# Shaping a nanobody against a GatB/YqeY protein

The target is a GatB/YqeY domain-containing protein from Hyphomicrobiales. Its site is a helical surface that mixes hydrophobic, polar and charged side chains.

Target sequence: MSLIAQIKTDLLESRKARTDAVRTALLTTLSAEIATVGKTKENRDTTEEEASAVVRKFVKNAGQTLSDLEKAGRDTGAIQHELAILKAYLPAAPTIEELEAAIAEIVAGSDATGGKPGALRGLVMKNLKDRFGDRFDGAAAAPVVGRVLGA

Starting nanobody: QVQLVESGGGSVQAGGSLRLSCAASGNTSSIRVMGWFRQGPGKEREGVASIYTNADVTYYTDSVKGRFTISQDNAKNTIYLQMNSLKPEDTAMYFCAGAKSPGFSLLLESQFDYWGRGTQVTVSS

Predicted structure:
């Protein structure tokens, strides 16, 4: 089932069940934003890739909200619930171990005789993006890349 | 750019009601969420209510649930805050806010990009 179709189905089920108002509100907002993307750009249906980008944006925003609540010493239960719902629509992010293994392979396969230090980091980030596709999160990967390459 | 202008503030006795309005002008198509924040004397500014304008999804802080209602008139780019059963603790400067990004837990100041100048609400005993 496509990402868009799954979100629509889940929204309908959540509305009928009425057991999780937070889930229903979140999925209503998410579905509306997804529909808006295609309509706003070219007055067309939103693509699956565009829908995935909206979900990733929501995950990023939820992560920032969680961080802000933690810094303020406030309850995080609701935002963690929302974040878990959103992440279920995305492929699991690579683990730190998976990232470290991939970085080591990329470095081993690269021309170690050339380039400036920053060029290697850029090469690694690009190859990680190519390798992991939709699982790739540049913000999560960047600290790991820096640590492995000798930041 | 975006301007947010609040109105409807004033003084009222405890138990009374007020209705705040916030009119948005300028590049209003960039706004996905509008909301109300308040700052009481000696307190940090806190979120009160917000609305995702594309689908009427609303959020309220616990202390106002059942007493305050946020609503919108999209044709006028305006949101409202109907405040009923007012208490002295509701006394504050009330600010309208707008956000370019949709999301959830839309009551955190850091989530909002545009701010009005505020309107004073005073609730006497």
């Amino acid at each position: 089932m496509s990402l868009i179709a799954q979100i629509k189905t889940d929204l309908l089920e959540s509305r009928k069940a009425r057991t999780d108002a937070v889930r229903t509100a979140l999925l209503t907002t998410l579905s509306a934003e997804i529909a808006t993307v295609g309509k706003t750009k070219e007055n067309r249906d939103t693509t699956e890739e565009e829908a995935s980008a909206v979900v990733r944006k929501f995950v990023k925003n939820a992560g920032q909200t969680l961080s802000d609540l933690e810094k303020a010493g406030r309850d995080t239960g609701a935002i963690q619930h929302e974040l878990a719902i959103l992440k279920a629509y995305l492929p699991a992010a690579p683990t730190i171990e998976e990232l470290e293994a991939a970085i080591a392979e990329i470095v081993a396969g690269s021309d170690a005789t050339g380039g400036k230090p920053g060029a290697l980091r850029g090469l690694v980030m690009k190859n990680l993006k190519d390798r992991f596709g939709d699982r790739f999160d540049g913000a999560a990967a960047a600290p790991v890349v820096g640590r492995v390459l000798g930041a | 750019q975006v301007q947010l202008v609040e109105s409807g503030g004033g003084s009222v006795q405890a138990g009374g009601s007020l209705r705040l309005s916030c009119a948005a002008s300028g590049n209003t198509s960039s706004i996905r969420v509008m909301g109300w924040f308040r700052q009481g004397p000696g307190k940090e500014r806190e979120g009160v209510a917000s609305i995702y304008t594309n689908a009427d999804v609303t959020y309220y802080t616990d202390s106002v649930k059942g007493r305050f209602t946020i609503s919108q008139d999209n044709a006028k780019n305006t949101i409202y805050l109907q405040m009923n059963s007012l208490k002295p603790e509701d006394t504050a400067m009330y600010f309208c806010a707008g956000a370019k990004s949709p999301g959830f837990s839309l009551l955190l100041e850091s989530q909002f990009d545009y701010w009005g100048r505020g309107t004073q609400v005073t609730v006497s005993s």

Numbering is sequential along each chain, with no antibody scheme. All structures here are models, and the effects on binding are estimates that no experiment has tested. Each mutant is made from and compared with the incumbent, the best design so far.

## V57A

In the binder's CDR2 loop, V57 rests against target A25 and T28. Is alanine enough here?

The swap brings a large predicted loss, with no reliable bound position. Valine's branches probably fill space that alanine cannot reach.

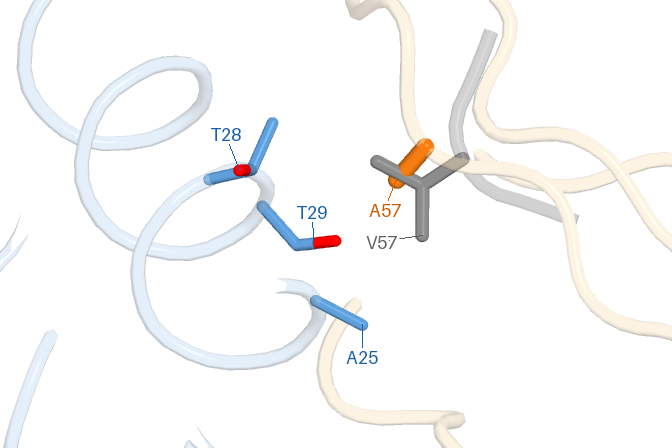
V57A, with the old side chain gray, the new one orange, and target A25, T28 and T29 blue. In every panel, a dashed line is a polar contact in that particular model; a bond that most other predictions lack is treated as absent in the text.

## Y52I

Y52, also in CDR2, lies against target T29, A32 and E33 and hydrogen-bonds to E33. Can isoleucine stand in?

This mutant is predicted to bind far worse, and its placement is uncertain. A branched hydrocarbon may be a poor neighbor for the target's glutamate.

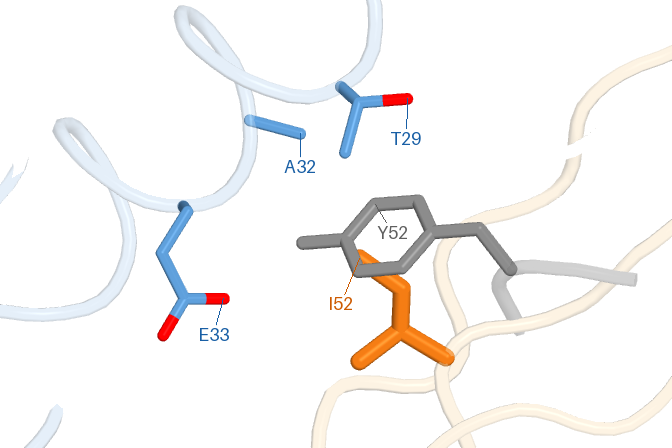
Y52I beside target T29, A32 and E33.

## S110D

In CDR3, S110 hydrogen-bonds to target D68. What does aspartate do here?

It is predicted to be very harmful. No dependable complex emerges, plausibly because a hydrogen bond gives way to repulsion between negative charges.

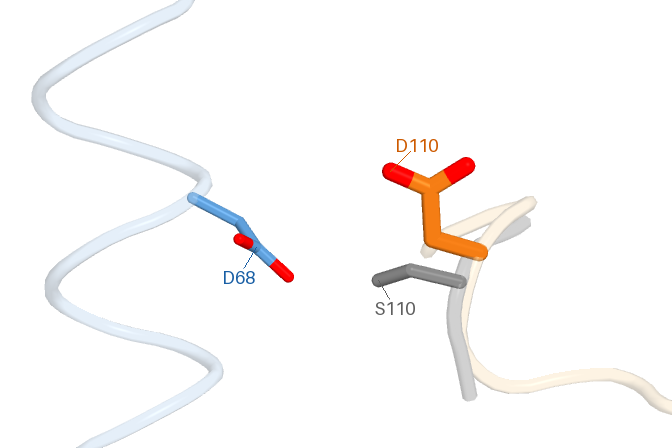
S110D beside target D68.

## P102G

CDR3's P102 touches target E33 and F58, while its backbone hydrogen-bonds to N61. How does glycine fare?

The predicted loss is large, and the binding geometry is unresolved. Glycine probably costs both the ring's contacts and its restraint on the loop.

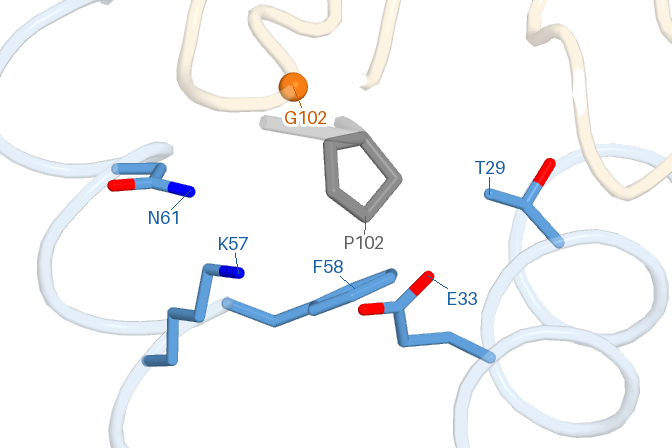
P102G near target E33, F58 and N61.

## S110Y

Could tyrosine, which also carries a hydroxyl, take over the bond from S110 to target D68?

The mutant is predicted to bind far worse and cannot be placed reliably. The ring may be too bulky for a spot that suits serine.

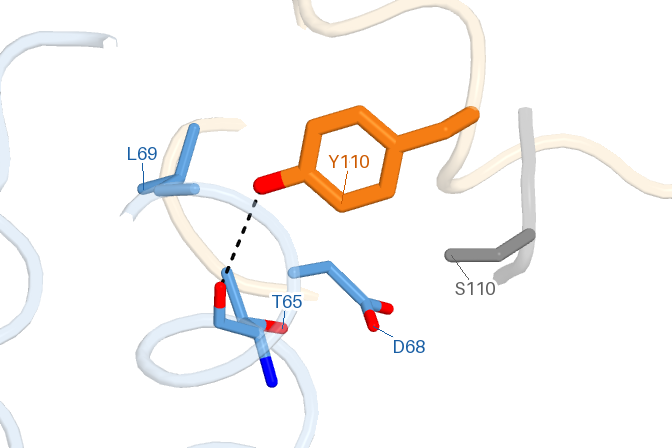
S110Y near target T65, D68 and L69.

## Y52R

Y52 hydrogen-bonds to the target's negative E33. What if it becomes a positive arginine?

A large predicted loss follows, without a convincing complex. Opposite charge alone seems insufficient, perhaps because the long side chain fits poorly.

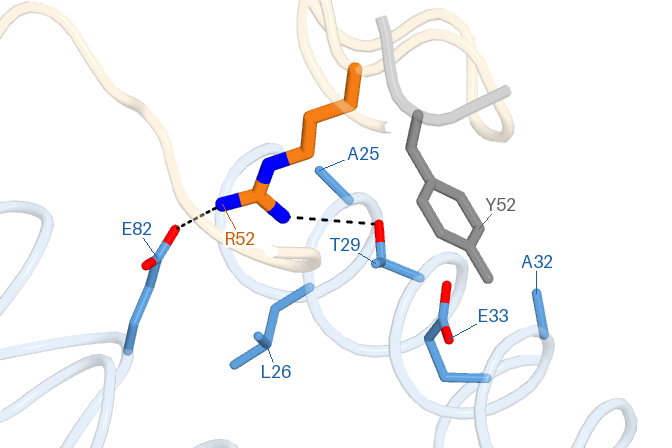
Y52R near target T29, A32 and E33.

## S105A

S105 in CDR3 hydrogen-bonds to target E82. What happens when alanine removes its hydroxyl?

The swap is predicted to be harmful. Alanine only grazes target T65 and I79, which probably cannot repay the missing bond.

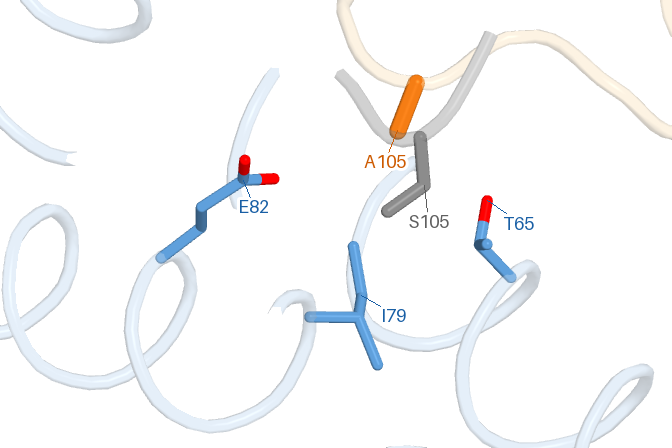
S105A near target T65, I79 and E82.

## F104E

CDR3's F104 nestles among target L26, F58, A62, E82 and L86. Can glutamate occupy this place?

It gives a large predicted loss and no trustworthy arrangement. Burying a charge in a mostly hydrophobic pocket, beside another acid, is likely costly.

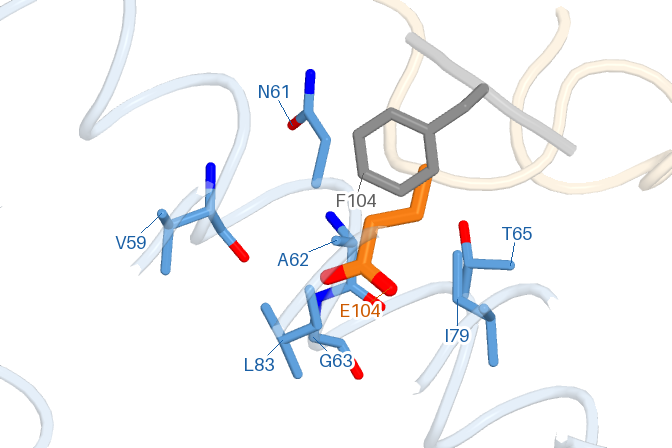
F104E laid onto the earlier design's pose, near target N61, A62, T65 and I79.

## P102N

P102 meets target E33, F58 and N61. Does polar asparagine suit that mixed company?

This mutant is predicted to bind far worse, with its position left uncertain. As with glycine, the loop may miss proline's rigid ring.

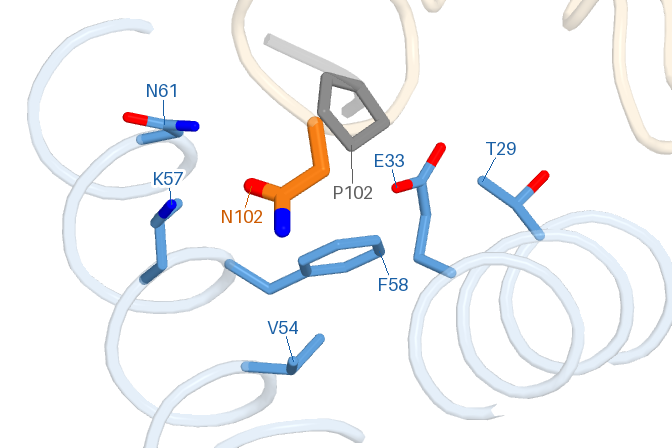
P102N near target E33, K57, F58 and N61.

## V33T

The binder's V33, in CDR1, makes no consistent contact with the target. Does a swap to similarly shaped threonine matter?

It yields a large predicted gain, and this mutant replaces the starting design as incumbent. Threonine also stays clear of the target, but binder Y59 now meets target A25, P102 meets target T29, and the S105 backbone bonds to target E82. The added hydroxyl may act indirectly, by adjusting the loops.

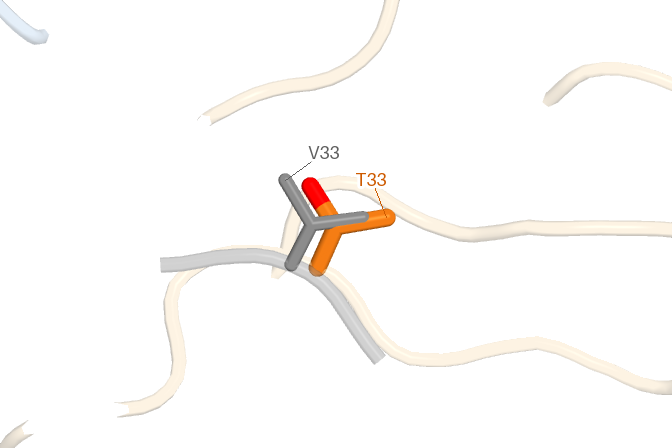
V33T, with no target residue close enough to draw.

## T53V

T53 in CDR2 likewise lacks a regular target partner. What does the opposite swap, threonine to valine, do here?

It is predicted to be harmless but no real help, so the incumbent stays. This hydroxyl appears dispensable.

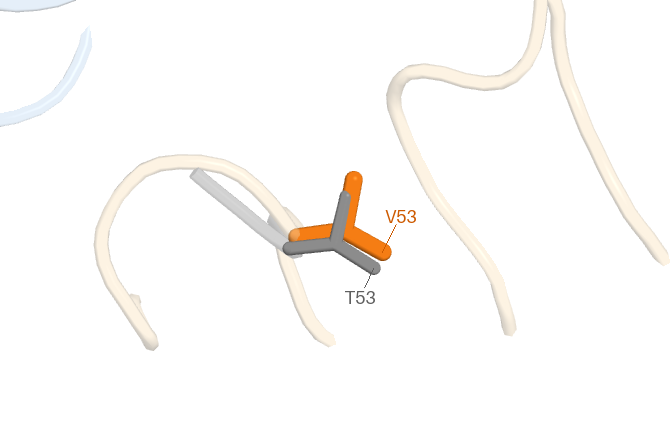
T53V, with no target residue close enough to draw.

## Y52F

Y52 still contacts target T29, A32 and E33. Is its ring sufficient without the hydroxyl?

Phenylalanine is predicted to be very harmful. It still touches target T29 and E33, but the hydrogen bond and the A32 contact disappear, and binder Y59 leaves target A25. The ring may shield the glutamate from water while offering no bond in return.

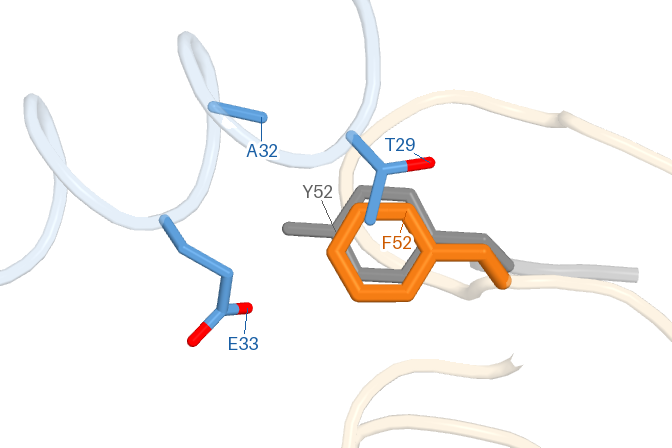
Y52F beside target T29, A32 and E33.

## Y52D

What if short, charged aspartate replaces Y52 and its bond to target E33?

The predicted loss is large. Aspartate touches target T29 but sits near E33, where repulsion is likely. The binder shifts, and its Y59, P102 and F104 lose contacts, though N54 and F104 find new ones.

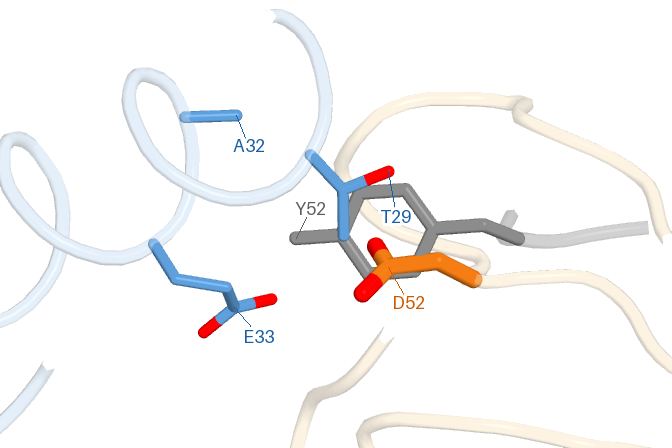
Y52D beside target T29, A32 and E33.

## Y52S

How does little serine fare where Y52 spans target T29, A32 and E33?

This mutant is predicted to bind better, making V33T/Y52S the incumbent. Serine only brushes target T29 and E33, and the binder shifts. Its A55 settles against target T28 and T29, and its S101 bonds to target N61, while Y59, P102 and F104 each give up a contact. A small, neutral, polar residue may permit a fit that bulkier or charged replacements cannot.

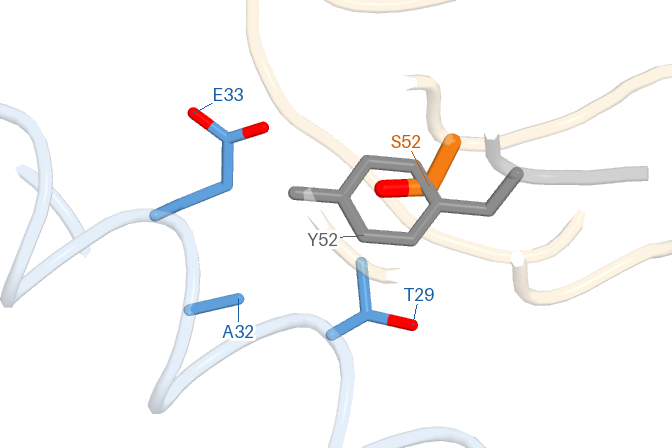
Y52S beside target T29, A32 and E33.

## N54D

CDR2's N54 now hydrogen-bonds to target E33 and T36. What follows from making it aspartate?

Predicted binding is about unchanged, and the incumbent stays. The bond to target T36 survives, but the new charge lies near E33, and binder A55 leaves target T29. The contacts do not explain why this costs so little.

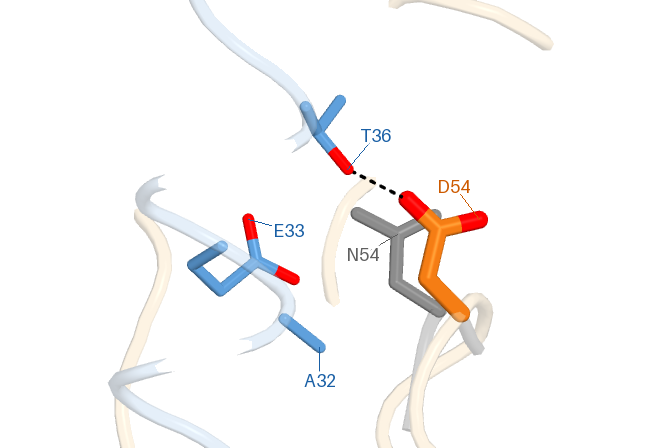
N54D near target A32, E33 and T36.

## Q111G

Q111 in CDR3 hydrogen-bonds to target T65 and the backbone of N61. Can the loop manage with glycine?

The result is a large predicted loss. Both bonds vanish and the binder shifts, rearranging F104's contacts and breaking P102's bond to target N61. Glutamine probably anchors the loop.

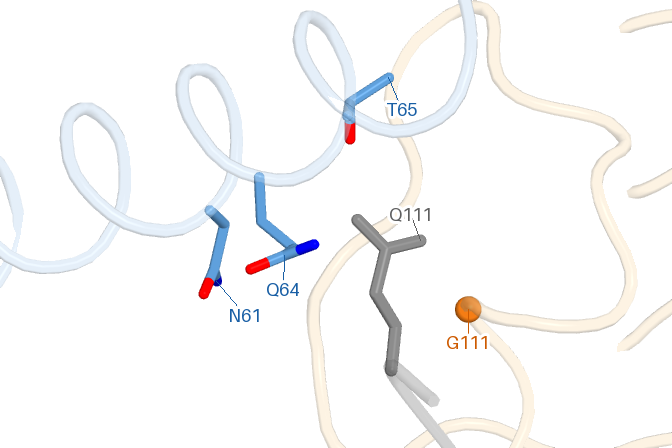
Q111G near target N61, Q64 and T65.

## G103V

CDR3's G103 lightly touches target T29 and F58. What does adding valine's side chain do?

It is predicted to be harmful. Valine finds no lasting contact, and in the shifted complex binder P102 loses its hold on target K57 and N61. The loop may need a backbone shape that glycine adopts more easily.

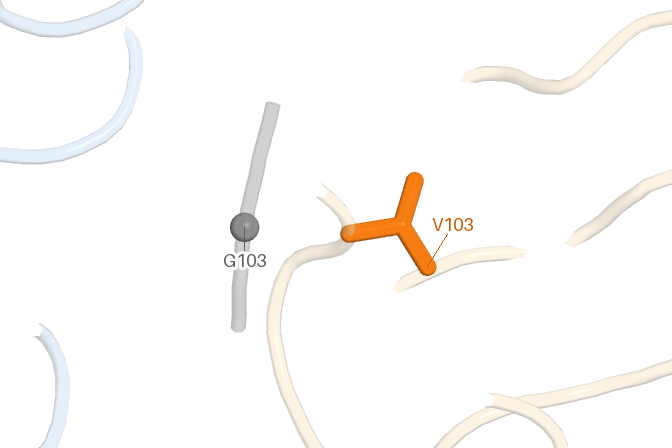
G103V, with the old binder laid onto the new pose and no target residue close enough to draw.

## S101G

S101 in CDR3 hydrogen-bonds to target N61. How does glycine compare?

The mutant is predicted to bind worse, so serine stays. Glycine merely skims target K57 and N61, and nearby contacts reshuffle. The missing bond and a looser loop are plausible causes.

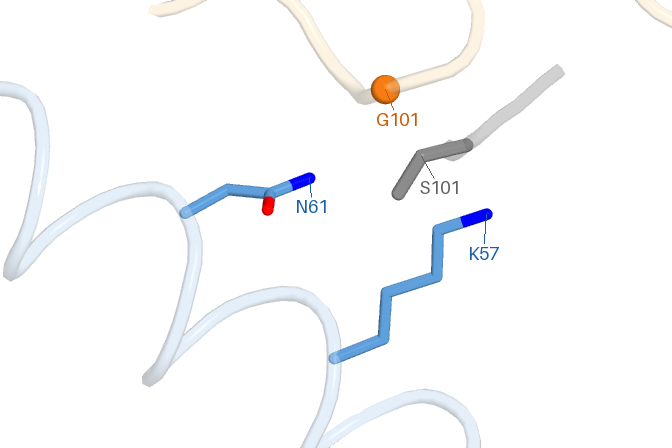
S101G near target K57 and N61.

## What the predictions favor

The best design is V33T/Y52S, which has a confidently modeled interface and is predicted to bind far better than the start.

Final sequence: QVQLVESGGGSVQAGGSLRLSCAASGNTSSIRTMGWFRQGPGKEREGVASISTNADVTYYTDSVKGRFTISQDNAKNTIYLQMNSLKPEDTAMYFCAGAKSPGFSLLLESQFDYWGRGTQVTVSS

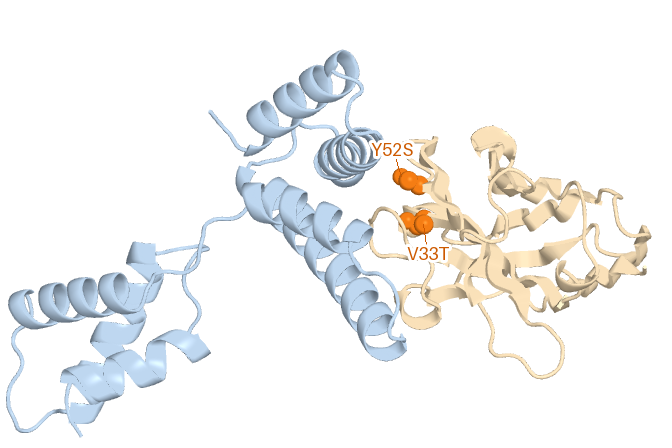
The final complex, with the target pale blue, the binder pale orange, and the V33T/Y52S side chains as orange spheres.

In CDR3, the predictions favor rigid P102, glycine at 103 and aromatic F104, which ends up against target A25, L26 and E82. Around these they favor neutral hydrogen-bonding side chains: S101 for target N61, S105 for target E82, and Q111 for target N61 and T65. Serine is also preferred to aspartate or tyrosine at binder position 110, at least in the starting design.

In CDR2, they favor V57 against target A25 and T28, and a small polar residue at 52, which accompanies new contacts from A55. Positions 53 and 54 tolerate the similarly shaped swaps tried. In CDR1, threonine at 33 appears to help indirectly, while R32 keeps a salt bridge to target E33 that no mutant tests.

The predictions argue against trimming the anchoring side chains, replacing the proline, putting an acid at binder position 52, 104 or 110, and offering target E33 a purely hydrophobic neighbor at position 52.